# Variants of a minibinder for a Pleurotus GST N-terminal domain-containing protein

The target is a GST N-terminal domain-containing protein from Pleurotus.

Target sequence: MAQAHIIFYDIISSLDPPAWSPNTWRVRYALNIKGIPFQTVWVEYPDIEDVCKKIGAAPTSPIAPHYTLPVIQDTSTGAVVSDGPLIVEYLDKQYPNTPTLFPSGTIALQYAFVDAHIAAISPIFPFSIPRVNEIINPHSEPYFRRTREASFGKKIEEITPVGEAYTEGWEKYKDGLGKVDGWFKKSGGPFITGDSITFADVTVASWMVCLKIIYGENSQQWRDIASWHDGRWDGLVNAFAKYQ

Starting binder: MPDLNDDPDERDLVAIARAMGFPPGFGDSTAEGAFWALVAAIQNGDVEQLRTYVDEDSPRYRYFDESDSADDRRNFASFQRIARKGLRYYAAQR

Here is the predicted structure of the unmutated complex.
Amino acid sequence: MAQAHIIFYDIISSLDPPAWSPNTWRVRYALNIKGIPFQTVWVEYPDIEDVCKKIGAAPTSPIAPHYTLPVIQDTSTGAVVSDGPLIVEYLDKQYPNTPTLFPSGTIALQYAFVDAHIAAISPIFPFSIPRVNEIINPHSEPYFRRTREASFGKKIEEITPVGEAYTEGWEKYKDGLGKVDGWFKKSGGPFITGDSITFADVTVASWMVCLKIIYGENSQQWRDIASWHDGRWDGLVNAFAKYQ
Amino acid sequence: MPDLNDDPDERDLVAIARAMGFPPGFGDSTAEGAFWALVAAIQNGDVEQLRTYVDEDSPRYRYFDESDSADDRRNFASFQRIARKGLRYYAAQR
């Protein structure tokens, strides 16, 4: 009885296993927390738009039509859902006998948390973007390079700062995570809302596991992160290990 | 800091930016990333970043100039108008 009604479209890398993207990890964690069987379709960056159009996935950017992963198809309902938070809301509604990730009355607050979290951790992007370029396949690399160089206005080799600017940028990231640590401290439990995992926790854990994966657990970058804020980030990834 | 709200063509982008709250230089799309980089460059007086919108040799300019997307070209034309205003403003400060 292999009842994989969920088809999950995820961004491939050259790593084994290939999952890396924090945006798609949120859905992978959600499916695993909920115990929902799924199959993964791995997609290279330049193929994302065509795949999304063929399956009827909606674009995600308000400025211009832009197709992103994650996307799911639920073959049991015929639904095609794009955008990580919308996918998890769909899963809560369609599979109500699974652990809820958007408890009643929390949806708006969790969307606000997600926005605050990405703002706080944004100093990571000049470090992570060039590293991602190193771990994607040759088929994706020219697309990723072209789009990210256009987005940052720099060659990919120049995006990560060097020397003192590296140290300053890394410290800004640590300080940004320090704000997130402060939010966890207010909860009284291991998770943002207390004792239960919600989408806010999934979002933070997805970014932490991404950095552990793309740098590697033995890298100086992950060792730094794992040492910060009394080991909170390593602890969070370990608490989510059974959902990998 | 220049007032970006005077130009009717630019009002929708400013409204979207304020509503979205995305960090400078990042977004789900290349156009969003370039828009947030523009906002940050204006706020910080980053003349070198502003020049990347008009410098035909920059990776940013080439990407949008070569784009088949009408939305990309329309958005970039707006970014360039804003960048030119910023460049004139900061040149007058010198």
């Amino acid at each position: 009885m292999a009842q994989a009604h969920i088809i999950f479209y995820d961004i491939i890398s050259s790593l084994d296993p290939p999952a890396w993207s924090p945006n798609t990890w949120r859905v992978r964690y959600a499916l695993n927390i909920k115990g929902i069987p799924f199959q993964t379709v791995w997609v290279e960056y330049p193929d994302i738009e065509d795949v999304c159009k063929k399956i009827g996935a909606a674009p995600t950017s308000p400025i211009a039509p832009h197709y992103t992963l994650p996307v799911i198809q639920d073959t049991s309902t015929g639904a095609v859902v794009s955008d990580g938070p919308l996918i998890v809301e769909y899963l809560d509604k369609q599979y109500p006998n699974t652990p809820t990730l958007f408890p009643s009355g929390t949806i708006a607050l969790q969307y606000a948390f997600v926005d605050a979290h990405i703002a706080a951790i944004s100093p990571i992007f000049p470090f992570s973007i060039p590293r991602v370029n190193e771990i994607i396949n040759p088929h994706s690399e020219p697309y990723f390079r072209r789009t990210r160089e256009a987005s940052f206005g720099k060659k990919i080799e120049e995006i990560t700062p060097v020397g003192e600017a590296y140290t300053e940028g890394w410290e800004k990231y640590k300080d940004g995570l320090g704000k997130v640590d402060g939010w966890f401290k207010k909860s009284g439990g291991p998770f943002i809302t207390g004792d239960s995992i919600t989408f806010a926790d999934v979002t933070v854990a997805s970014w932490m596991v991404c950095l552990k994966i793309i740098y590697g657990e033995n890298s100086q970058q992950w060792r730094d992160i794992a040492s910060w804020h009394d080991g909170r980030w390593d602890g969070l990834v370990n608490a989510f290990a059974k959902y990998q | 800091m220049p007032d970006l709200n005077d130009d009717p063509d630019e009002r929708d982008l400013v409204a979207i930016a304020r509503a979205m709250g995305f960090p400078p230089g990042f977004g789900d799309s290349t156009a969003e990333g370039a828009f947030w980089a523009l906002v940050a460059a204006i706020q910080n007086g980053d003349v070198e970043q502003l020049r990347t919108y008009v410098d035909e040799d920059s990776p940013r300019y080439r990407y949008f100039d070569e784009s088949d997307s009408a939305d990309d070209r329309r958005n970039f034309a707006s970014f360039q108008r804003i960048a030119r205003k910023g460049l004139r403003y900061y040149a007058a400060q010198r």

All the structures and binding effects we discuss are predicted by computer, not measured in a laboratory.

1. R51E with R60M: probable impairment of binding, and a large one. In the starting design, binder Arg60, on helix 4, hydrogen-bonds to the backbone of target Ala150 and Ser151 and rests against Ala150 and Gly153. Binder Arg51 has no stable contact. Methionine cannot donate those bonds, and the variant has no reliably modelled pose, though either edit could be responsible.

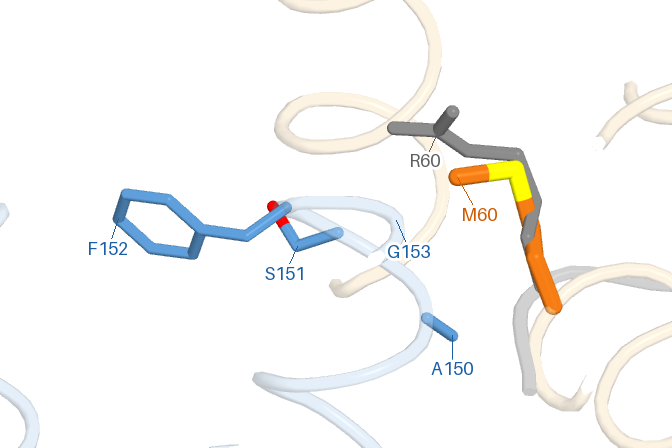
R60M laid onto the earlier design's pose, with the old side chain gray, the new one orange and target Ala150 to Gly153 blue. Each close-up shows one of several predicted models, with close polar atoms joined by dashes; the text follows the consensus of the predictions, so the two can differ.

2. The T30P and R60M variant, modelled with the target, is seemingly a weaker binder than the start. Binder Thr30, in helix 2, originally lies against target Thr147 and Ala150. Proline restricts the backbone there, while methionine again removes the arginine's hydrogen-bond donors. The new pose is uncertain, and we keep the starting design.

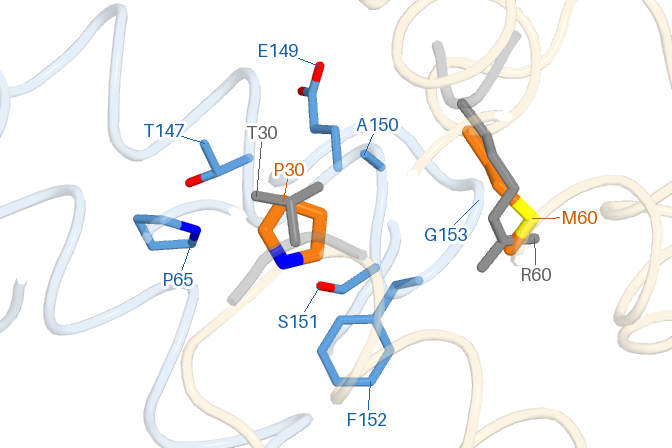
T30P and R60M, with target residues including Thr147, Ala150 and Ser151.

3. With D28A applied, predicted binding is greatly enhanced. Binder Asp28, in a loop, makes a backbone hydrogen bond to target His66, which alanine only grazes. The gains come elsewhere: binder Ile16 meets target Ile63, and binder Phe26 reaches target Ile129 and Trp207. Removing the charge may let the loop settle closer to this hydrophobic surface. This variant becomes the current lead.

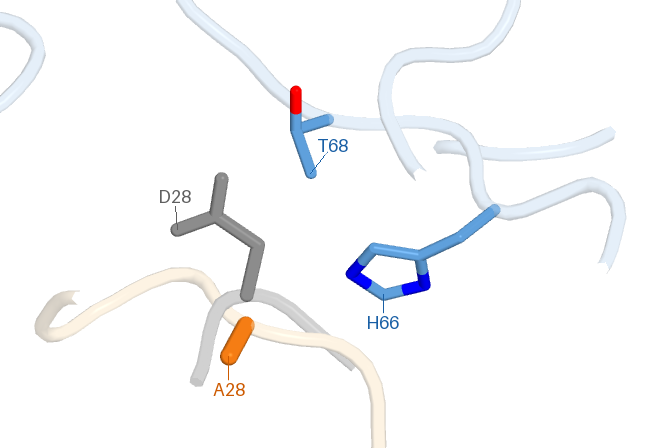
D28A, with target His66 and Thr68.

4. I16W and S29Y, applied to the current lead, yield a much looser predicted binder. Binder Ile16 sits against target Ile63, and binder Ser29 against target His66. Both replacements are bulky aromatics, so crowding is plausible, but we have no dependable pose in which to check.

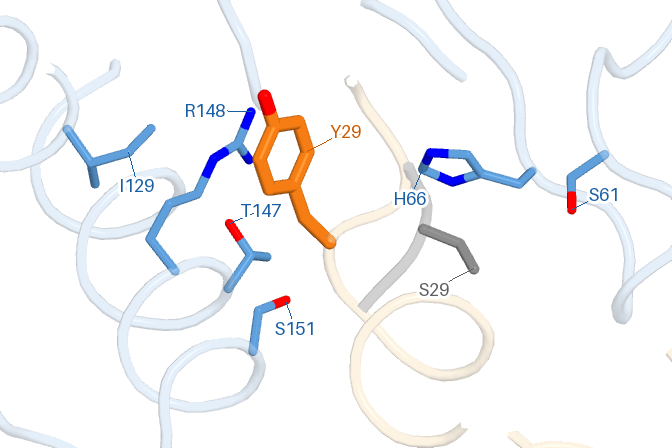
S29Y, with target residues including His66, Thr147 and Arg148.

5. R60A with E66D: probable severe impairment of binding. Alanine cannot reach the backbone of target Ala150 and Ser151 as the arginine does, and the complex is no longer clearly defined. Binder Glu66 has no lasting contact in the current lead, and aspartate keeps its charge, so suspicion falls mainly on R60A.

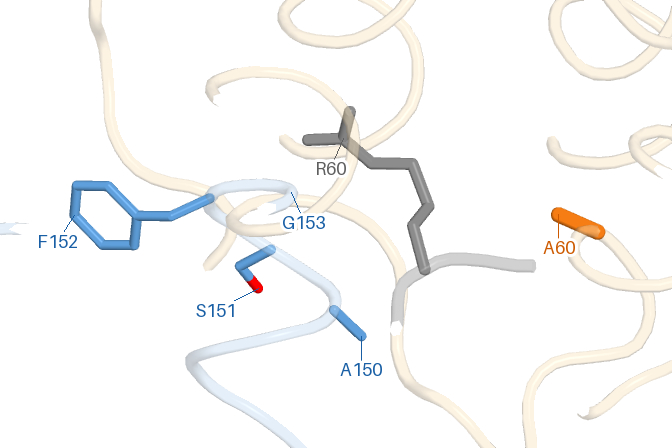
R60A laid onto the earlier design's pose, with target Ala150 to Gly153.

6. The F22T and T30P variant, as modelled, binds about as well as the current lead. Binder Phe22 has no regular partner, whereas threonine touches target Asp115. Binder position 30 shifts from target Ala150 to Thr147, and binder Glu66 gains a salt bridge to target Arg146. These contacts bring no net benefit, so neither edit is kept. Proline seems tolerable here, which points toward R60M as the trouble in variant 2.

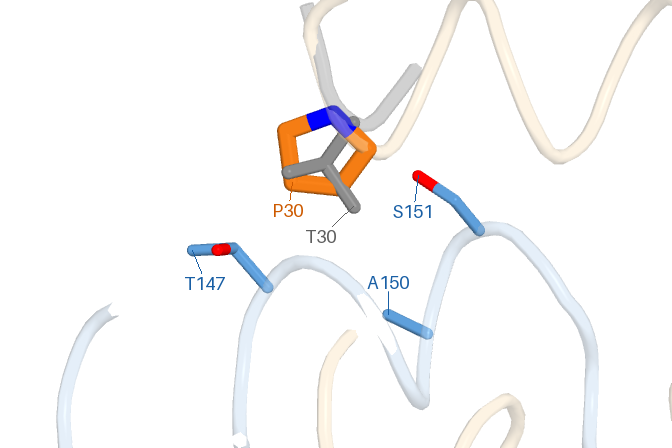
T30P, with target Thr147, Ala150 and Ser151.

7. With F22Y and R60L applied, binding is expected to be sharply reduced. Tyrosine adds a hydroxyl to a binder ring with no stable contact, while leucine offers the backbone of target Ala150 and Ser151 no side-chain donor. No convincing pose emerges. Every replacement of binder Arg60 so far accompanies a loss, suggesting that its hydrogen bonds matter, although it is never edited alone.

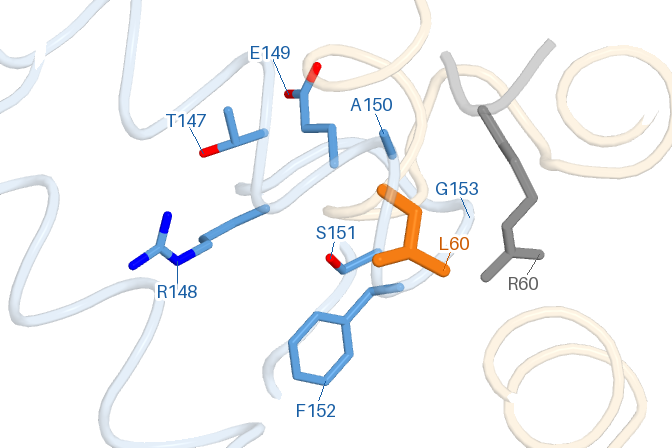
R60L laid onto the earlier design's pose, with target Thr147 to Gly153.

8. A31I and Q49W yield a far looser binder in the prediction. In the current lead, binder Ala31 nestles against target Ile63, and binder Gln49, on helix 3, hydrogen-bonds to the backbone of target Phe152. Isoleucine may overfill the first site, and tryptophan may be unable to reproduce the bond. With the binder's placement unresolved, both remain inferences.

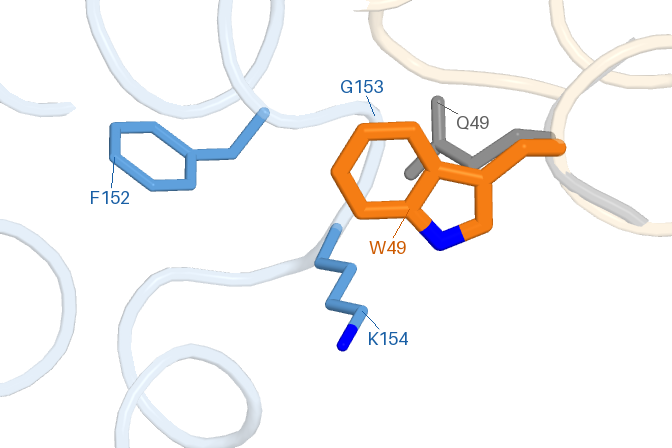
Q49W, with target Phe152, Gly153 and Lys154.

9. F22H with G27Q: probable improvement in modelled binding. Unlike the phenylalanine, binder His22 settles against target Ile118 and Ala119. Binder Gln27 keeps glycine's backbone hydrogen bond to target His66, adds one to the backbone of target Leu69, and touches target Asn23 and Thr68. Elsewhere, binder Pro23 meets target Ser122, binder Phe26 meets target Phe144, and binder Glu66 forms a salt bridge with target Arg146. Both loop edits add contacts, so we cannot divide the credit. Both enter the current lead.

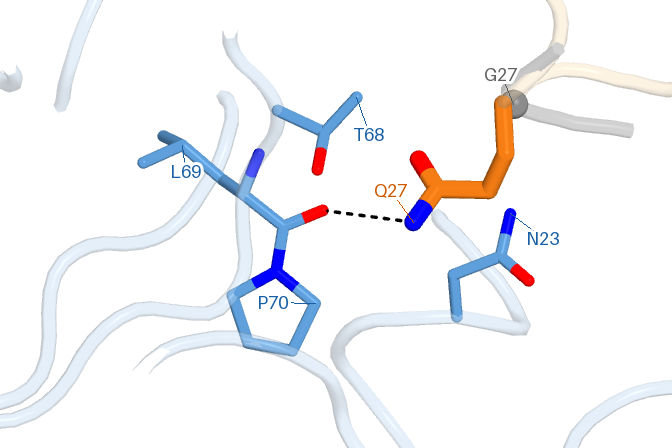
G27Q, with target Asn23, Thr68, Leu69 and Pro70.

10. The H22F and E32N variant, modelled in the complex, appears to be a much weaker binder. The first edit removes the histidine lying against target Ile118 and Ala119. The second shortens and neutralizes binder Glu32, in helix 2, which hydrogen-bonds to target Ser61 and leans on Ser61 and Ile63. Either loss could explain why no trustworthy pose remains.

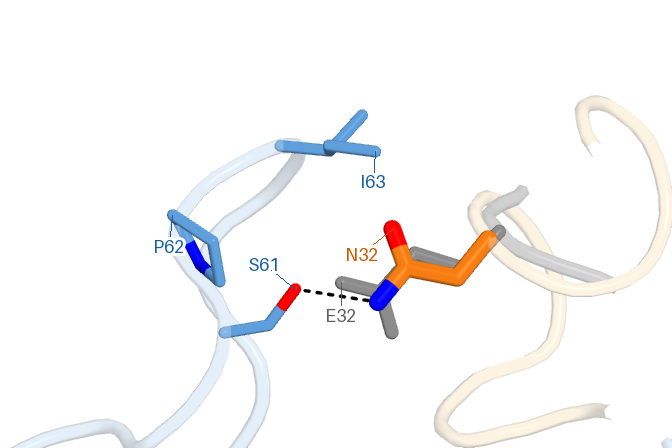
E32N, with target Ser61, Pro62 and Ile63.

11. With S29L and A37S applied, predicted binding falls steeply. Before the edits, binder Ser29 contacts target His66, and binder Ala37 just brushes target Ser151. Afterwards the pose is too uncertain to read. As in variant 4, a larger residue replaces the serine, hinting that space there is limited.

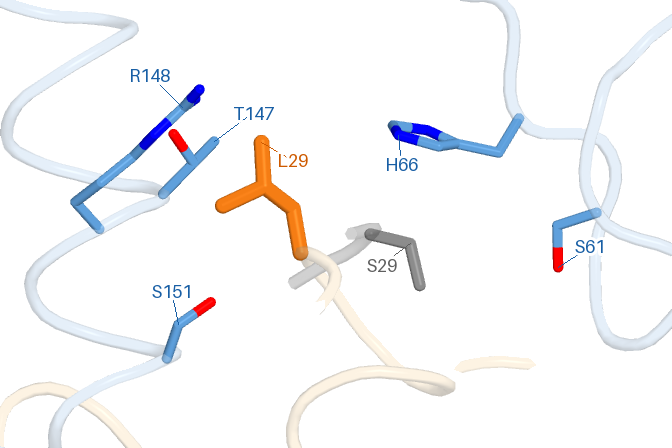
S29L, with target residues including His66, Thr147 and Arg148.

12. H22M and D71N yield what is computed to be a much looser binder. A flexible chain replaces the binder's ring beside target Ile118 and Ala119. Binder Asp71, which touches target Ala64 from helix 5, loses its charge. The variant cannot be placed with confidence, and the old contacts do not tell us which edit costs more.

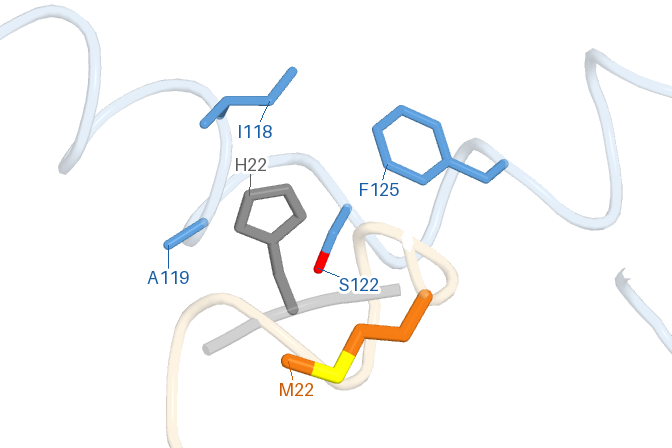
H22M laid onto the earlier design's pose, with target Ile118, Ala119, Ser122 and Phe125.

13. G33S with F79L: probable impairment of binding. Binder Ser33 presses on target Ser151, which glycine hardly reaches, while binder position 79 has no steady contact before or after. However, binder Phe26 loses target Ser128, binder Ala31 loses target Ile63, and the salt bridge to target Arg146 opens. Perhaps the serine nudges helix 2, or the leucine alters the binder's own packing.

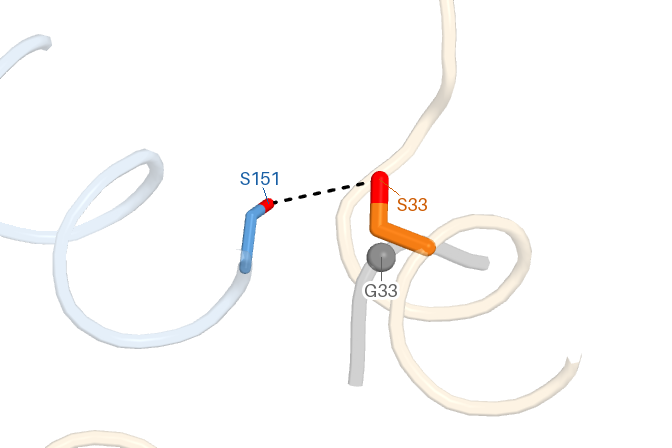
G33S, with target Ser151.

14. The Q27G and F35V variant, modelled with the target, is seemingly a stronger binder. Restoring glycine gives up target Asn23, Thr68 and Leu69, leaving the backbone bond to His66. Binder Val35 skims target Ile63, where phenylalanine has no consistent contact. Binder Phe26 also loses target Phe144, and the salt bridge to target Arg146 disappears. These contacts do not explain the gain, but the glutamine is evidently dispensable here. Both edits pass into the current lead.

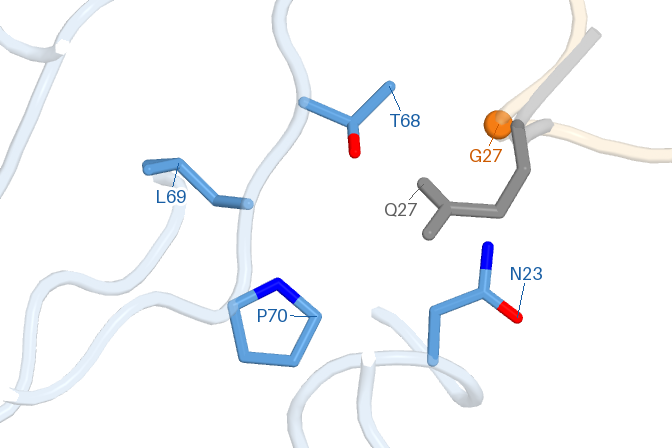
Q27G, with target Asn23, Thr68, Leu69 and Pro70.

15. With D12R and A37Y applied, predicted binding is enhanced. Where alanine scarcely meets target Ser151, binder Tyr37 lies against both Ser151 and Phe152. On helix 1, binder Arg12 grazes target Ile63, whereas aspartate has no stable contact. Binder Val35 and Asn75 now pack against that isoleucine too. An aromatic ring beside the target's phenylalanine is an appealing explanation, though the charge reversal may also contribute. We keep both edits.

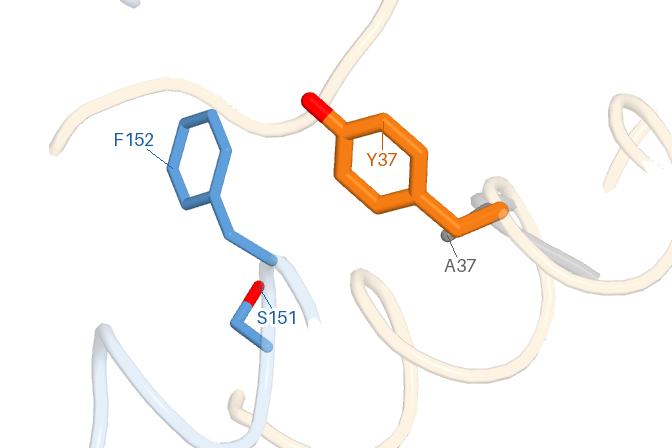
A37Y, with target Ser151 and Phe152.

Variant 15 is the best of the series, and is predicted to bind far better than the start. It carries D12R, F22H, D28A, F35V and A37Y.

Final binder: MPDLNDDPDERRLVAIARAMGHPPGFGASTAEGAVWYLVAAIQNGDVEQLRTYVDEDSPRYRYFDESDSADDRRNFASFQRIARKGLRYYAAQR

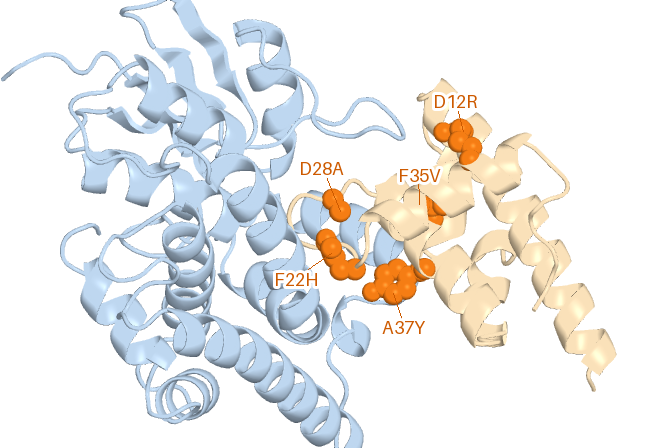
The whole final complex, with the target pale blue, the binder pale orange and side chains that differ from the start as orange spheres.

So what does this target want? The predictions favor a binder loop that sets a large hydrophobic side chain, Phe26, among target Trp20, Pro22, Ile129, Val132 and Trp207, although that position is never varied. Around it, they favor binder His22 against target Ile118 and Ala119, binder Pro23 against target Ser122, and small residues at binder positions 28 and 29. Alanine over aspartate at 28 is the only preference isolated by a single edit. At 27, glycine suffices for the backbone bond to target His66.

Along target Ala150 to Gly153, the predictions favor side chains that hydrogen-bond to backbone, binder Arg60 and Gln49, with an aromatic at binder position 37. Around target Ile63, they favor packing from binder Ile16, Ala31, Val35, Asn75 and Phe79, with binder Glu32 bonding to target Ser61.

On the evidence of paired edits, the predictions argue against replacing binder Arg60, adding bulk at binder positions 16, 29, 31, 33 or 49, or trading binder Glu32 or Asp71 for asparagine. The salt bridge to target Arg146 appears optional, since the best design does without it.